User: What is the target, and where is its binding site?

Advisor: It is a DUF2187 domain-containing protein from Erysipelotrichaceae, possibly a single domain of it. The modelled site spans several strands and neighbouring loops and helices. All structures here are computed rather than measured, so every effect on binding is a prediction.

User: The binder is an antibody Fv.

Target: MLMNRFNLGDIVYFIANGYHIREATVIRTGSGFCTIKFNDNETPAGTRVRVSKLFHTKQEAEVVVEKAHNTLLY

Starting design: VH: QVQLVQSGAEVKKPGASVKVSCKASGYNFYAADINWVRQAPGQGLEWMGEIHPLLDKTYYDEKFQGRVTMTRDTSISTAYMELSRLRSDDTAVYYCARADIDELLFIIYWGQGTTVTVSS VL: DIQMTQSPSFLSASVGDRVTITCRASQSVDDMLAWYQQKPEKAPKRLIYKATNLQSGVPSRFSGSGSGTEFTLTISSLQPEDFATYYCQQVYSQPWTFGQGTKLEIK

The predicted pose of the binder on its target:
Amino acid sequence: MLMNRFNLGDIVYFIANGYHIREATVIRTGSGFCTIKFNDNETPAGTRVRVSKLFHTKQEAEVVVEKAHNTLLY
Amino acid sequence: QVQLVQSGAEVKKPGASVKVSCKASGYNFYAADINWVRQAPGQGLEWMGEIHPLLDKTYYDEKFQGRVTMTRDTSISTAYMELSRLRSDDTAVYYCARADIDELLFIIYWGQGTTVTVSS
Amino acid sequence: DIQMTQSPSFLSASVGDRVTITCRASQSVDDMLAWYQQKPEKAPKRLIYKATNLQSGVPSRFSGSGSGTEFTLTISSLQPEDFATYYCQQVYSQPWTFGQGTKLEIK
């Protein structure tokens, strides 16, 4: 079941490869995917990402990254 | 340098299962998703599904739903694809393939392929 | 599912020719399309991503264009090493479907 938890214009936090949390703005919504534009100007064109990698707050994203770091310590 | 090294060729009977492994190296295994793509002899590429190692989530093409299971073992940076109730038309080369870090969804790195032959 | 149809399925050409391969989607995929080259008994190699971006290390004779439903891969001056099968793939909506392939052979 696909859920759209984000709205146009929402500020979101994306977990980029390498565990970097990047702030972005939602510019298109859809089932299971959003198009986001990164607010740091490193990628001026929008990019399509899976909503499971998006978070409403930086703290939510940080919790996921911290859990992954703890797993890697083994 | 990124490497995806797959397990060796398999010969199976109809009705059996096969489990193909894909060991990743040269990058953080959580950083990118692993796709599975197969190619029957003389045929085109067919996307089977993907696994998101960080979130441990899988997405399958509906034609394989119920027969395919994709898993991973993060302690050894290895992804697995298991296909059950094999038929002769499952004979193919099976590739694992890593998505792009910066472009997120596009495949860039491919394993060497694993030949699975299903014959009676 | 989004169907990806390549045209032509088979192409015969000579070294030095300009060749164009078309990929059509059954619905818009924006710019979420990649092109791959595959030689016999080898894994595919990415040539183009996000419709128009040339992969690092790929010769500049390769180019991609298009958006929405129609995309082209162009080889401006065909070289002997370019004889292969070419695939497009959309990553707009799952399943991430491939085109059926275009086999490019020596005339």

How are residues named?

Advisor: H: marks the binder's heavy chain and L: its light chain, while target residues have no prefix. Numbering is sequential along each chain.

User: Round 1 is H:Y59Q+H:I101H, in CDR-H2 and CDR-H3. Does it improve binding, or is it a liability?

Advisor: The start has no reliable pose, so the original contacts are unknown. The pair is a predicted liability. The variant's placement is also uncertain, leaving no structural explanation.

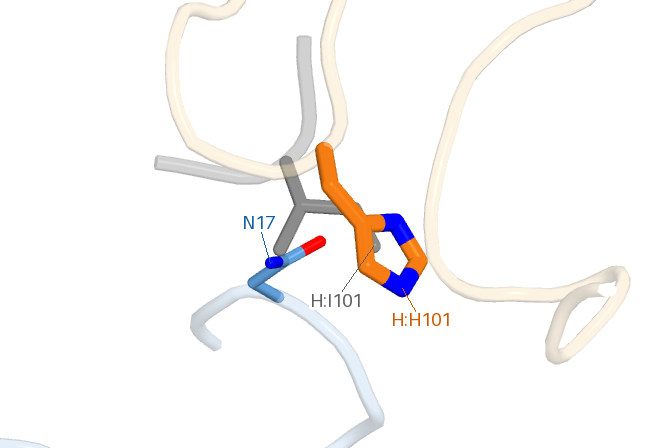
H:I101H is shown with N17, with the old side chain gray, the new one orange and the target blue. Dashes in these pictures mark polar contacts in a single prediction; the text goes by what most predictions agree on, which may be fewer bonds.

User: Is round 2, H:D33I+H:Y59H in CDR-H1 and CDR-H2, harmful or helpful to the complex?

Advisor: Harmful, by prediction. It removes a negative charge and shrinks an aromatic side chain, but without a trustworthy pose neither change can be tied to a contact.

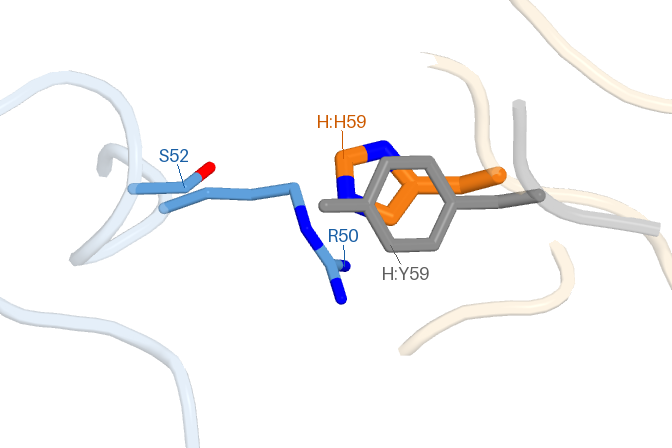
H:Y59H is shown with R50 and S52.

User: Round 3 is H:L54I+H:L55F, in CDR-H2. Is this a stronger binder than the running best, or a weaker one?

Advisor: Neither; it is expected to bind equivalently. Both positions stay hydrophobic, and the pose stays unresolved.

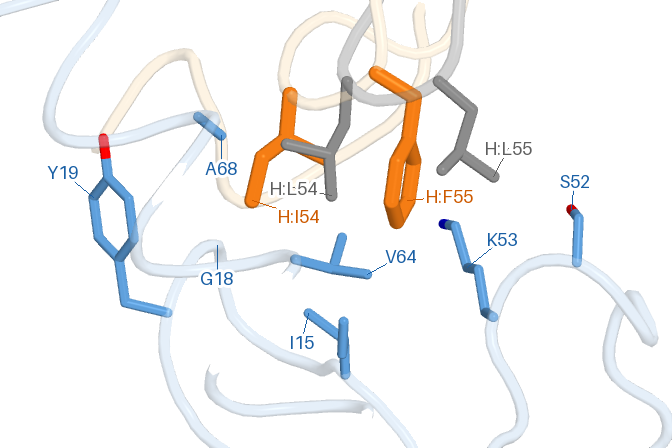
H:L54I+H:L55F is shown with target residues including I15, Y19, K53 and V64.

User: Round 4 is H:L54D+H:L105Y, in CDR-H2 and CDR-H3. Claim: it and the running best bind about equally. True or false?

Advisor: False; predicted binding is worse. No dependable contacts explain why, and the start remains the running best.

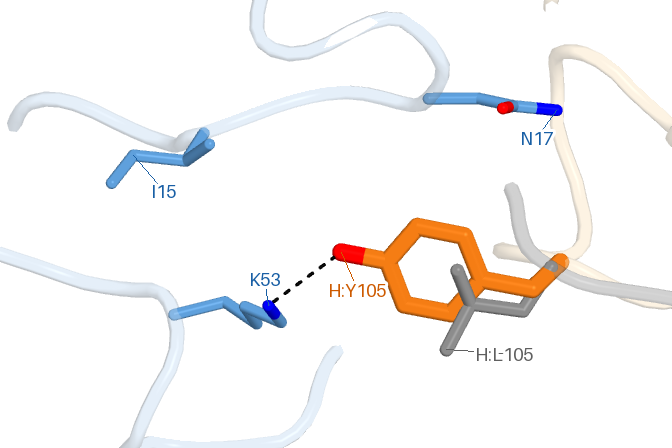
H:L105Y is shown with I15, N17 and K53, with the old binder laid onto the new pose.

User: Round 5 is H:H52Y+L:D30E, in CDR-H2 and CDR-L1. Does it improve binding, or is it a liability?

Advisor: Neither old residue has a known partner. The pair greatly improves predicted binding and becomes the running best. In a now credible pose, H:Y52 rests against K53 and L:E30 forms a salt bridge with R28. Glutamate's extra reach may help, but neither mutation is tested alone.

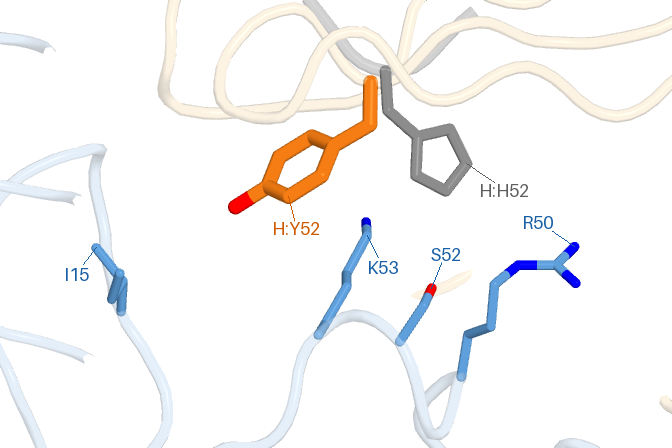
H:H52Y is shown with I15, R50, S52 and K53.

User: Is round 6, H:Y30L+H:L104D, harmful or helpful?

Advisor: H:Y30 in CDR-H1 lies against A68 and L72, and H:L104 in CDR-H3 covers F14, T47 and V49. The pair is predicted to be very harmful and is dropped. H:L30 only grazes A68, while H:D104 contacts F14 and V49 and forms a salt bridge with K53. Elsewhere, H:I101 reaches N17 and H:L55 leaves V64. Burying a charge on a largely nonpolar patch may cost more than the bridge repays, though lost packing could also contribute.

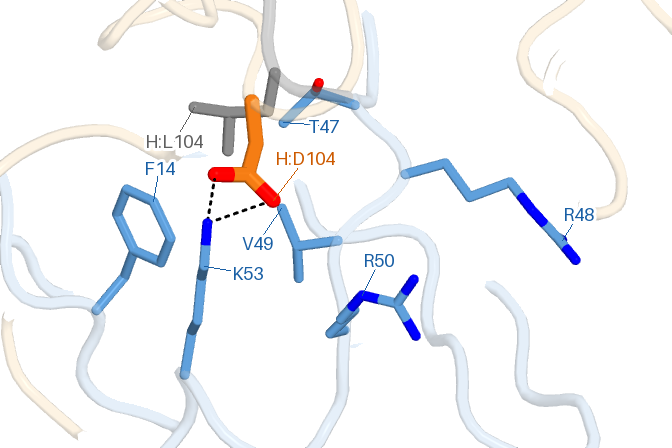
H:L104D is shown with target residues including F14, T47, V49 and K53.

User: Does round 7, H:N28D+H:Y59F, give a stronger binder or a weaker one?

Advisor: H:N28 in CDR-H1 hydrogen-bonds to the N17 backbone, while H:Y59 leans on R50 and hydrogen-bonds to S52. The variant is computed to be far weaker, and its pose becomes unreliable. Phenylalanine lacks the hydroxyl and aspartate the amide donor, so either may break a useful hydrogen bond.

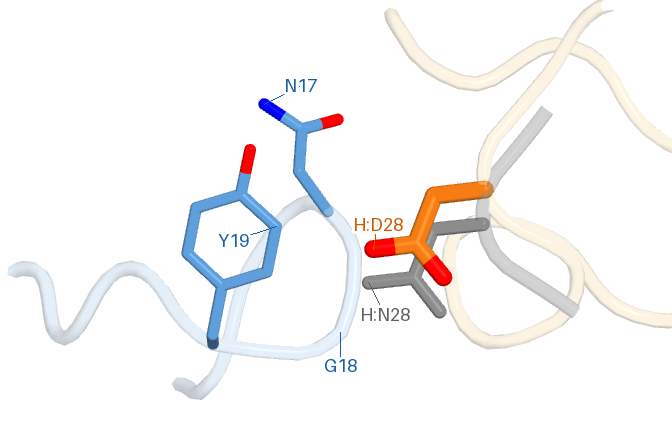
H:N28D is shown with N17, G18 and Y19.

User: Round 8 is H:Y52P, replacing the ring against K53. Claim: binding stays about equal. True or false?

Advisor: False; the variant is predicted to bind worse, so tyrosine stays. Proline just brushes R50, and the binder shifts. H:P53 meets K53 and H:D56 hydrogen-bonds to S52, but H:N28 and H:A31 lose N17, and H:Y59 loses R50. Proline probably cannot engage K53 from here and may reshape the loop.

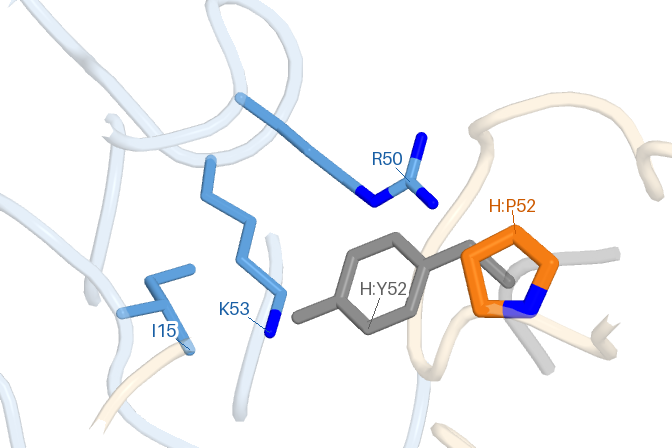
H:Y52P is shown with I15, R50 and K53.

User: Round 9 is H:L104P, replacing the leucine on F14, T47 and V49. Is it an improvement or a liability?

Advisor: It improves modelled binding and is carried forward. Proline keeps T47 and V49 but gives up F14, so contacts alone do not explain the gain. It may stiffen CDR-H3 while remaining nonpolar enough for this patch.

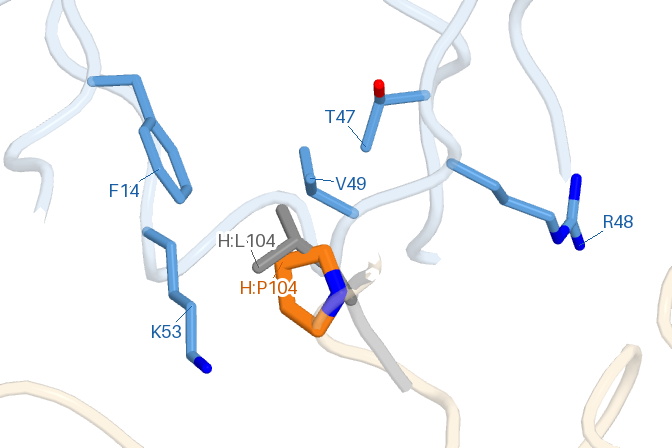
H:L104P is shown with F14, T47, R48, V49 and K53.

User: Is H:L54V, in round 10, harmful or helpful to the complex?

Advisor: H:L54 nestles against I15 and V64. The mutation is very harmful in the prediction. Valine loses I15 and scarcely reaches V64, suggesting that this hydrophobic spot needs a longer side chain.

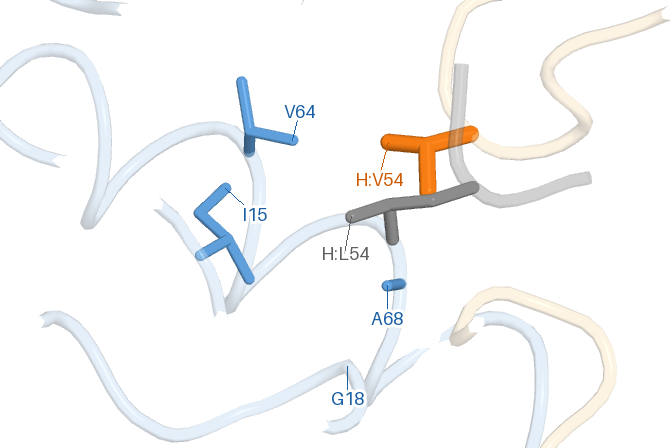
H:L54V is shown with I15, G18, V64 and A68.

User: Round 11 is H:Y52D+L:Q94D. Which describes it better, stronger or weaker than the running best?

Advisor: H:Y52 rests on K53, while L:Q94 in CDR-L3 touches F33 and hydrogen-bonds to R50. The variant is a stronger predicted binder and becomes the running best. H:D52 forms a salt bridge with K53, as L:D94 does with R50. H:K57 also settles against S52, and L:W96 against R50. Matching these basic target residues with acids probably helps, though the credit belongs to the pair.

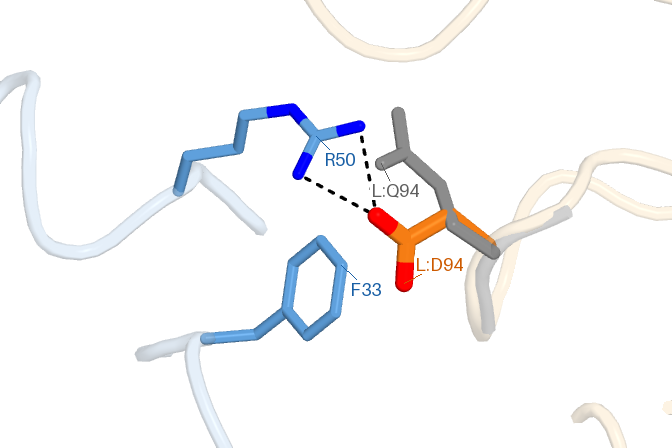
L:Q94D is shown with F33 and R50.

User: Round 12 is L:M32Q, in CDR-L1. Claim: it and the running best bind about equally. True or false?

Advisor: L:M32 lies along R48. The claim is true in the prediction, and methionine stays. Glutamine lies along R48 too, so a similar length and flexibility may suffice.

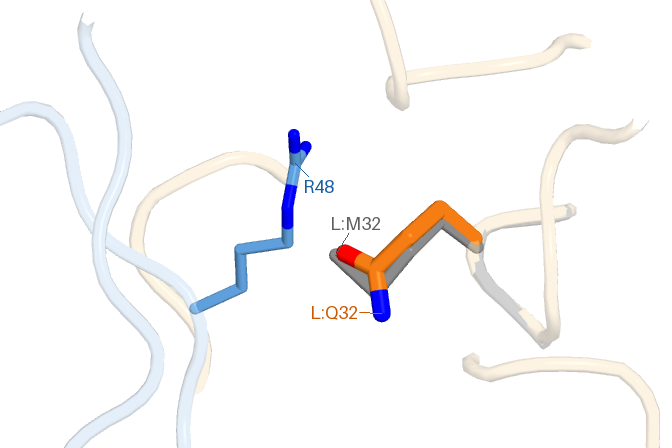
L:M32Q is shown with R48.

User: Round 13, L:D94E, lengthens the acid paired with R50. Does it improve binding, or is it a liability?

Advisor: Neither; it is computed to be neutral and is not kept. Glutamate preserves the salt bridge, although L:W96 slips off R50. Either acid seems to fit.

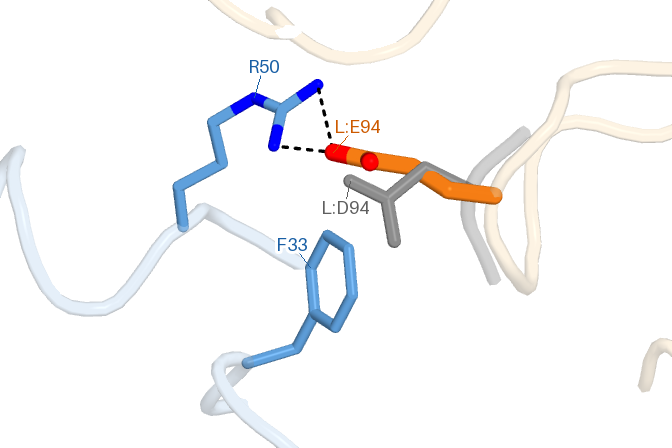
L:D94E is shown with F33 and R50.

User: Is round 14, H:D102E in CDR-H3, harmful or helpful?

Advisor: H:D102 only skims T47. The expected effect is roughly neutral, so aspartate stays. Glutamate is just as peripheral, which probably leaves little to gain or lose.

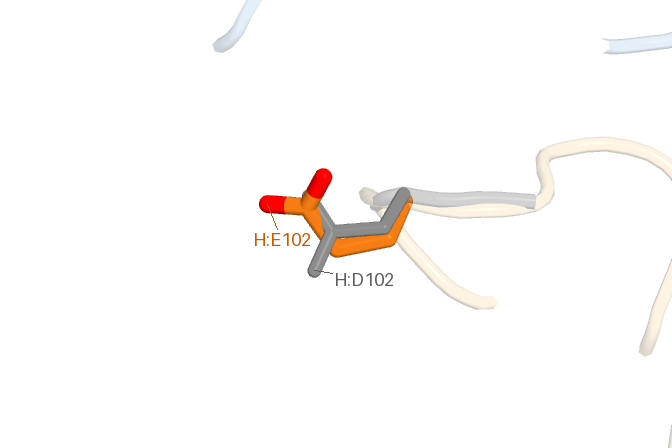
H:D102E is shown with no target residue close enough to draw.

User: Does round 15, H:N28Q+H:E50S, make a stronger binder or a weaker one?

Advisor: H:N28 hydrogen-bonds to the N17 backbone, and H:E50 in CDR-H2 has a salt bridge with R50. Predicted binding is equivalent, and the running best stands. H:Q28 merely brushes N17 and H69, and H:S50 hardly reaches R50. The contacts do not explain this tolerance, though L:D94 may cover R50 adequately.

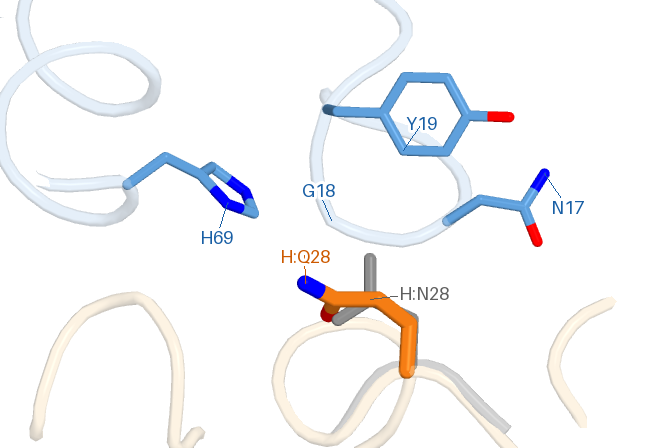
H:N28Q is shown with target residues N17, G18, Y19 and H69.

User: Round 16 is H:Y30L+L:D94T. Claim: binding stays about equal. True or false?

Advisor: H:Y30 now sits against A68 and hydrogen-bonds to its backbone, while L:D94 pairs with R50. The claim holds by prediction, and neither mutation is kept. H:L30 has glancing contact with G18, A68 and H69, as L:T94 does with F33 and R50. H:K57 leaves S52 and L:W96 leaves R50, but H:E50 may compensate. Tolerance of H:Y30L here hints that H:L104D drives the loss in round 6, though the backgrounds differ.

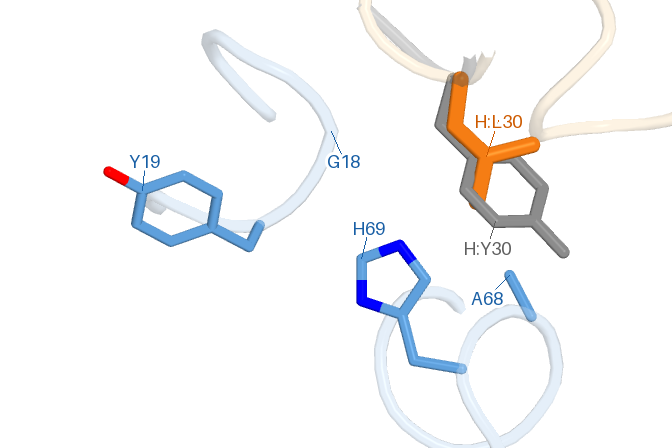
H:Y30L is shown with target residues G18, Y19, A68 and H69.

User: Round 17 is H:Y30F+L:W96F. Does it improve binding, or is it a liability?

Advisor: H:Y30 holds A68, and L:W96 in CDR-L3 lies against F33 and R50. The pair is neutral in the model and is not adopted. H:F30 loses the hydrogen bond but contacts A68 and L72, while L:F96 keeps tryptophan's partners. A plain aromatic ring appears adequate at both positions.

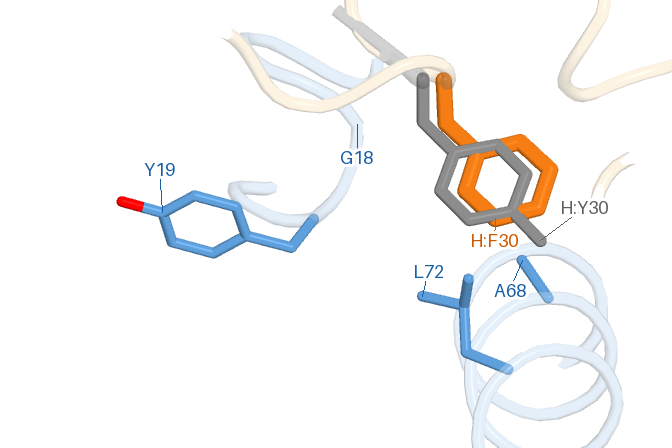
H:Y30F is shown with G18, Y19, A68 and L72.

User: Which design ranks best overall?

Advisor: The round 11 variant, which is H:H52D+H:L104P+L:D30E+L:Q94D relative to the start. It is predicted to bind far better than the start, with a confidently modelled interface.

Final design: VH: QVQLVQSGAEVKKPGASVKVSCKASGYNFYAADINWVRQAPGQGLEWMGEIDPLLDKTYYDEKFQGRVTMTRDTSISTAYMELSRLRSDDTAVYYCARADIDEPLFIIYWGQGTTVTVSS VL: DIQMTQSPSFLSASVGDRVTITCRASQSVEDMLAWYQQKPEKAPKRLIYKATNLQSGVPSRFSGSGSGTEFTLTISSLQPEDFATYYCQQVYSDPWTFGQGTKLEIK

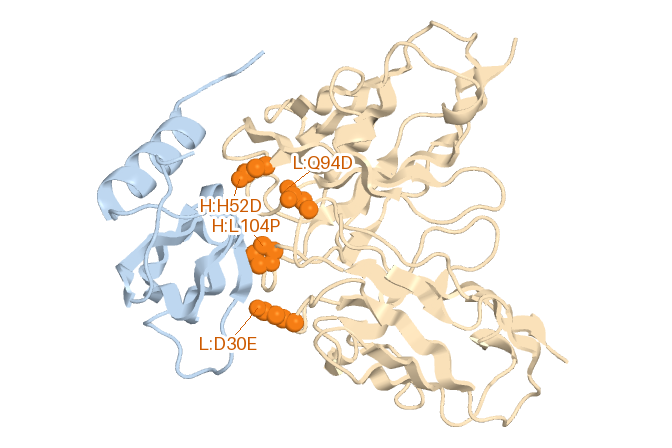
The whole complex is shown with the target pale blue, the binder pale orange and side chains that differ from the start as orange spheres.

User: What does this target want from a binder?

Advisor: The predictions favor acids facing its basic residues: H:D33 and H:D52 at K53, H:E50 and L:D94 at R50, and L:E30 at R28. The evidence comes from paired mutations, and either acid at R50 appears dispensable while the other remains.

They also favor nonpolar packing, with H:L54 on I15 and V64, H:P104 on V49, and H:L105 on F33, R48 and V49. H:Y59 engages R50 and S52, while the untested L:Y92 and L:K50 hold R48 and the G46 backbone, respectively. H:Y30, H:D102, L:M32 and L:W96 appear to allow some substitution.

The predictions argue against shortening H:L54 to valine and against proline in place of H:D52. With less certainty about the individual mutations, they also disfavor an acid in place of H:P104 and removing the hydrogen-bond donors of H:N28 and H:Y59 together.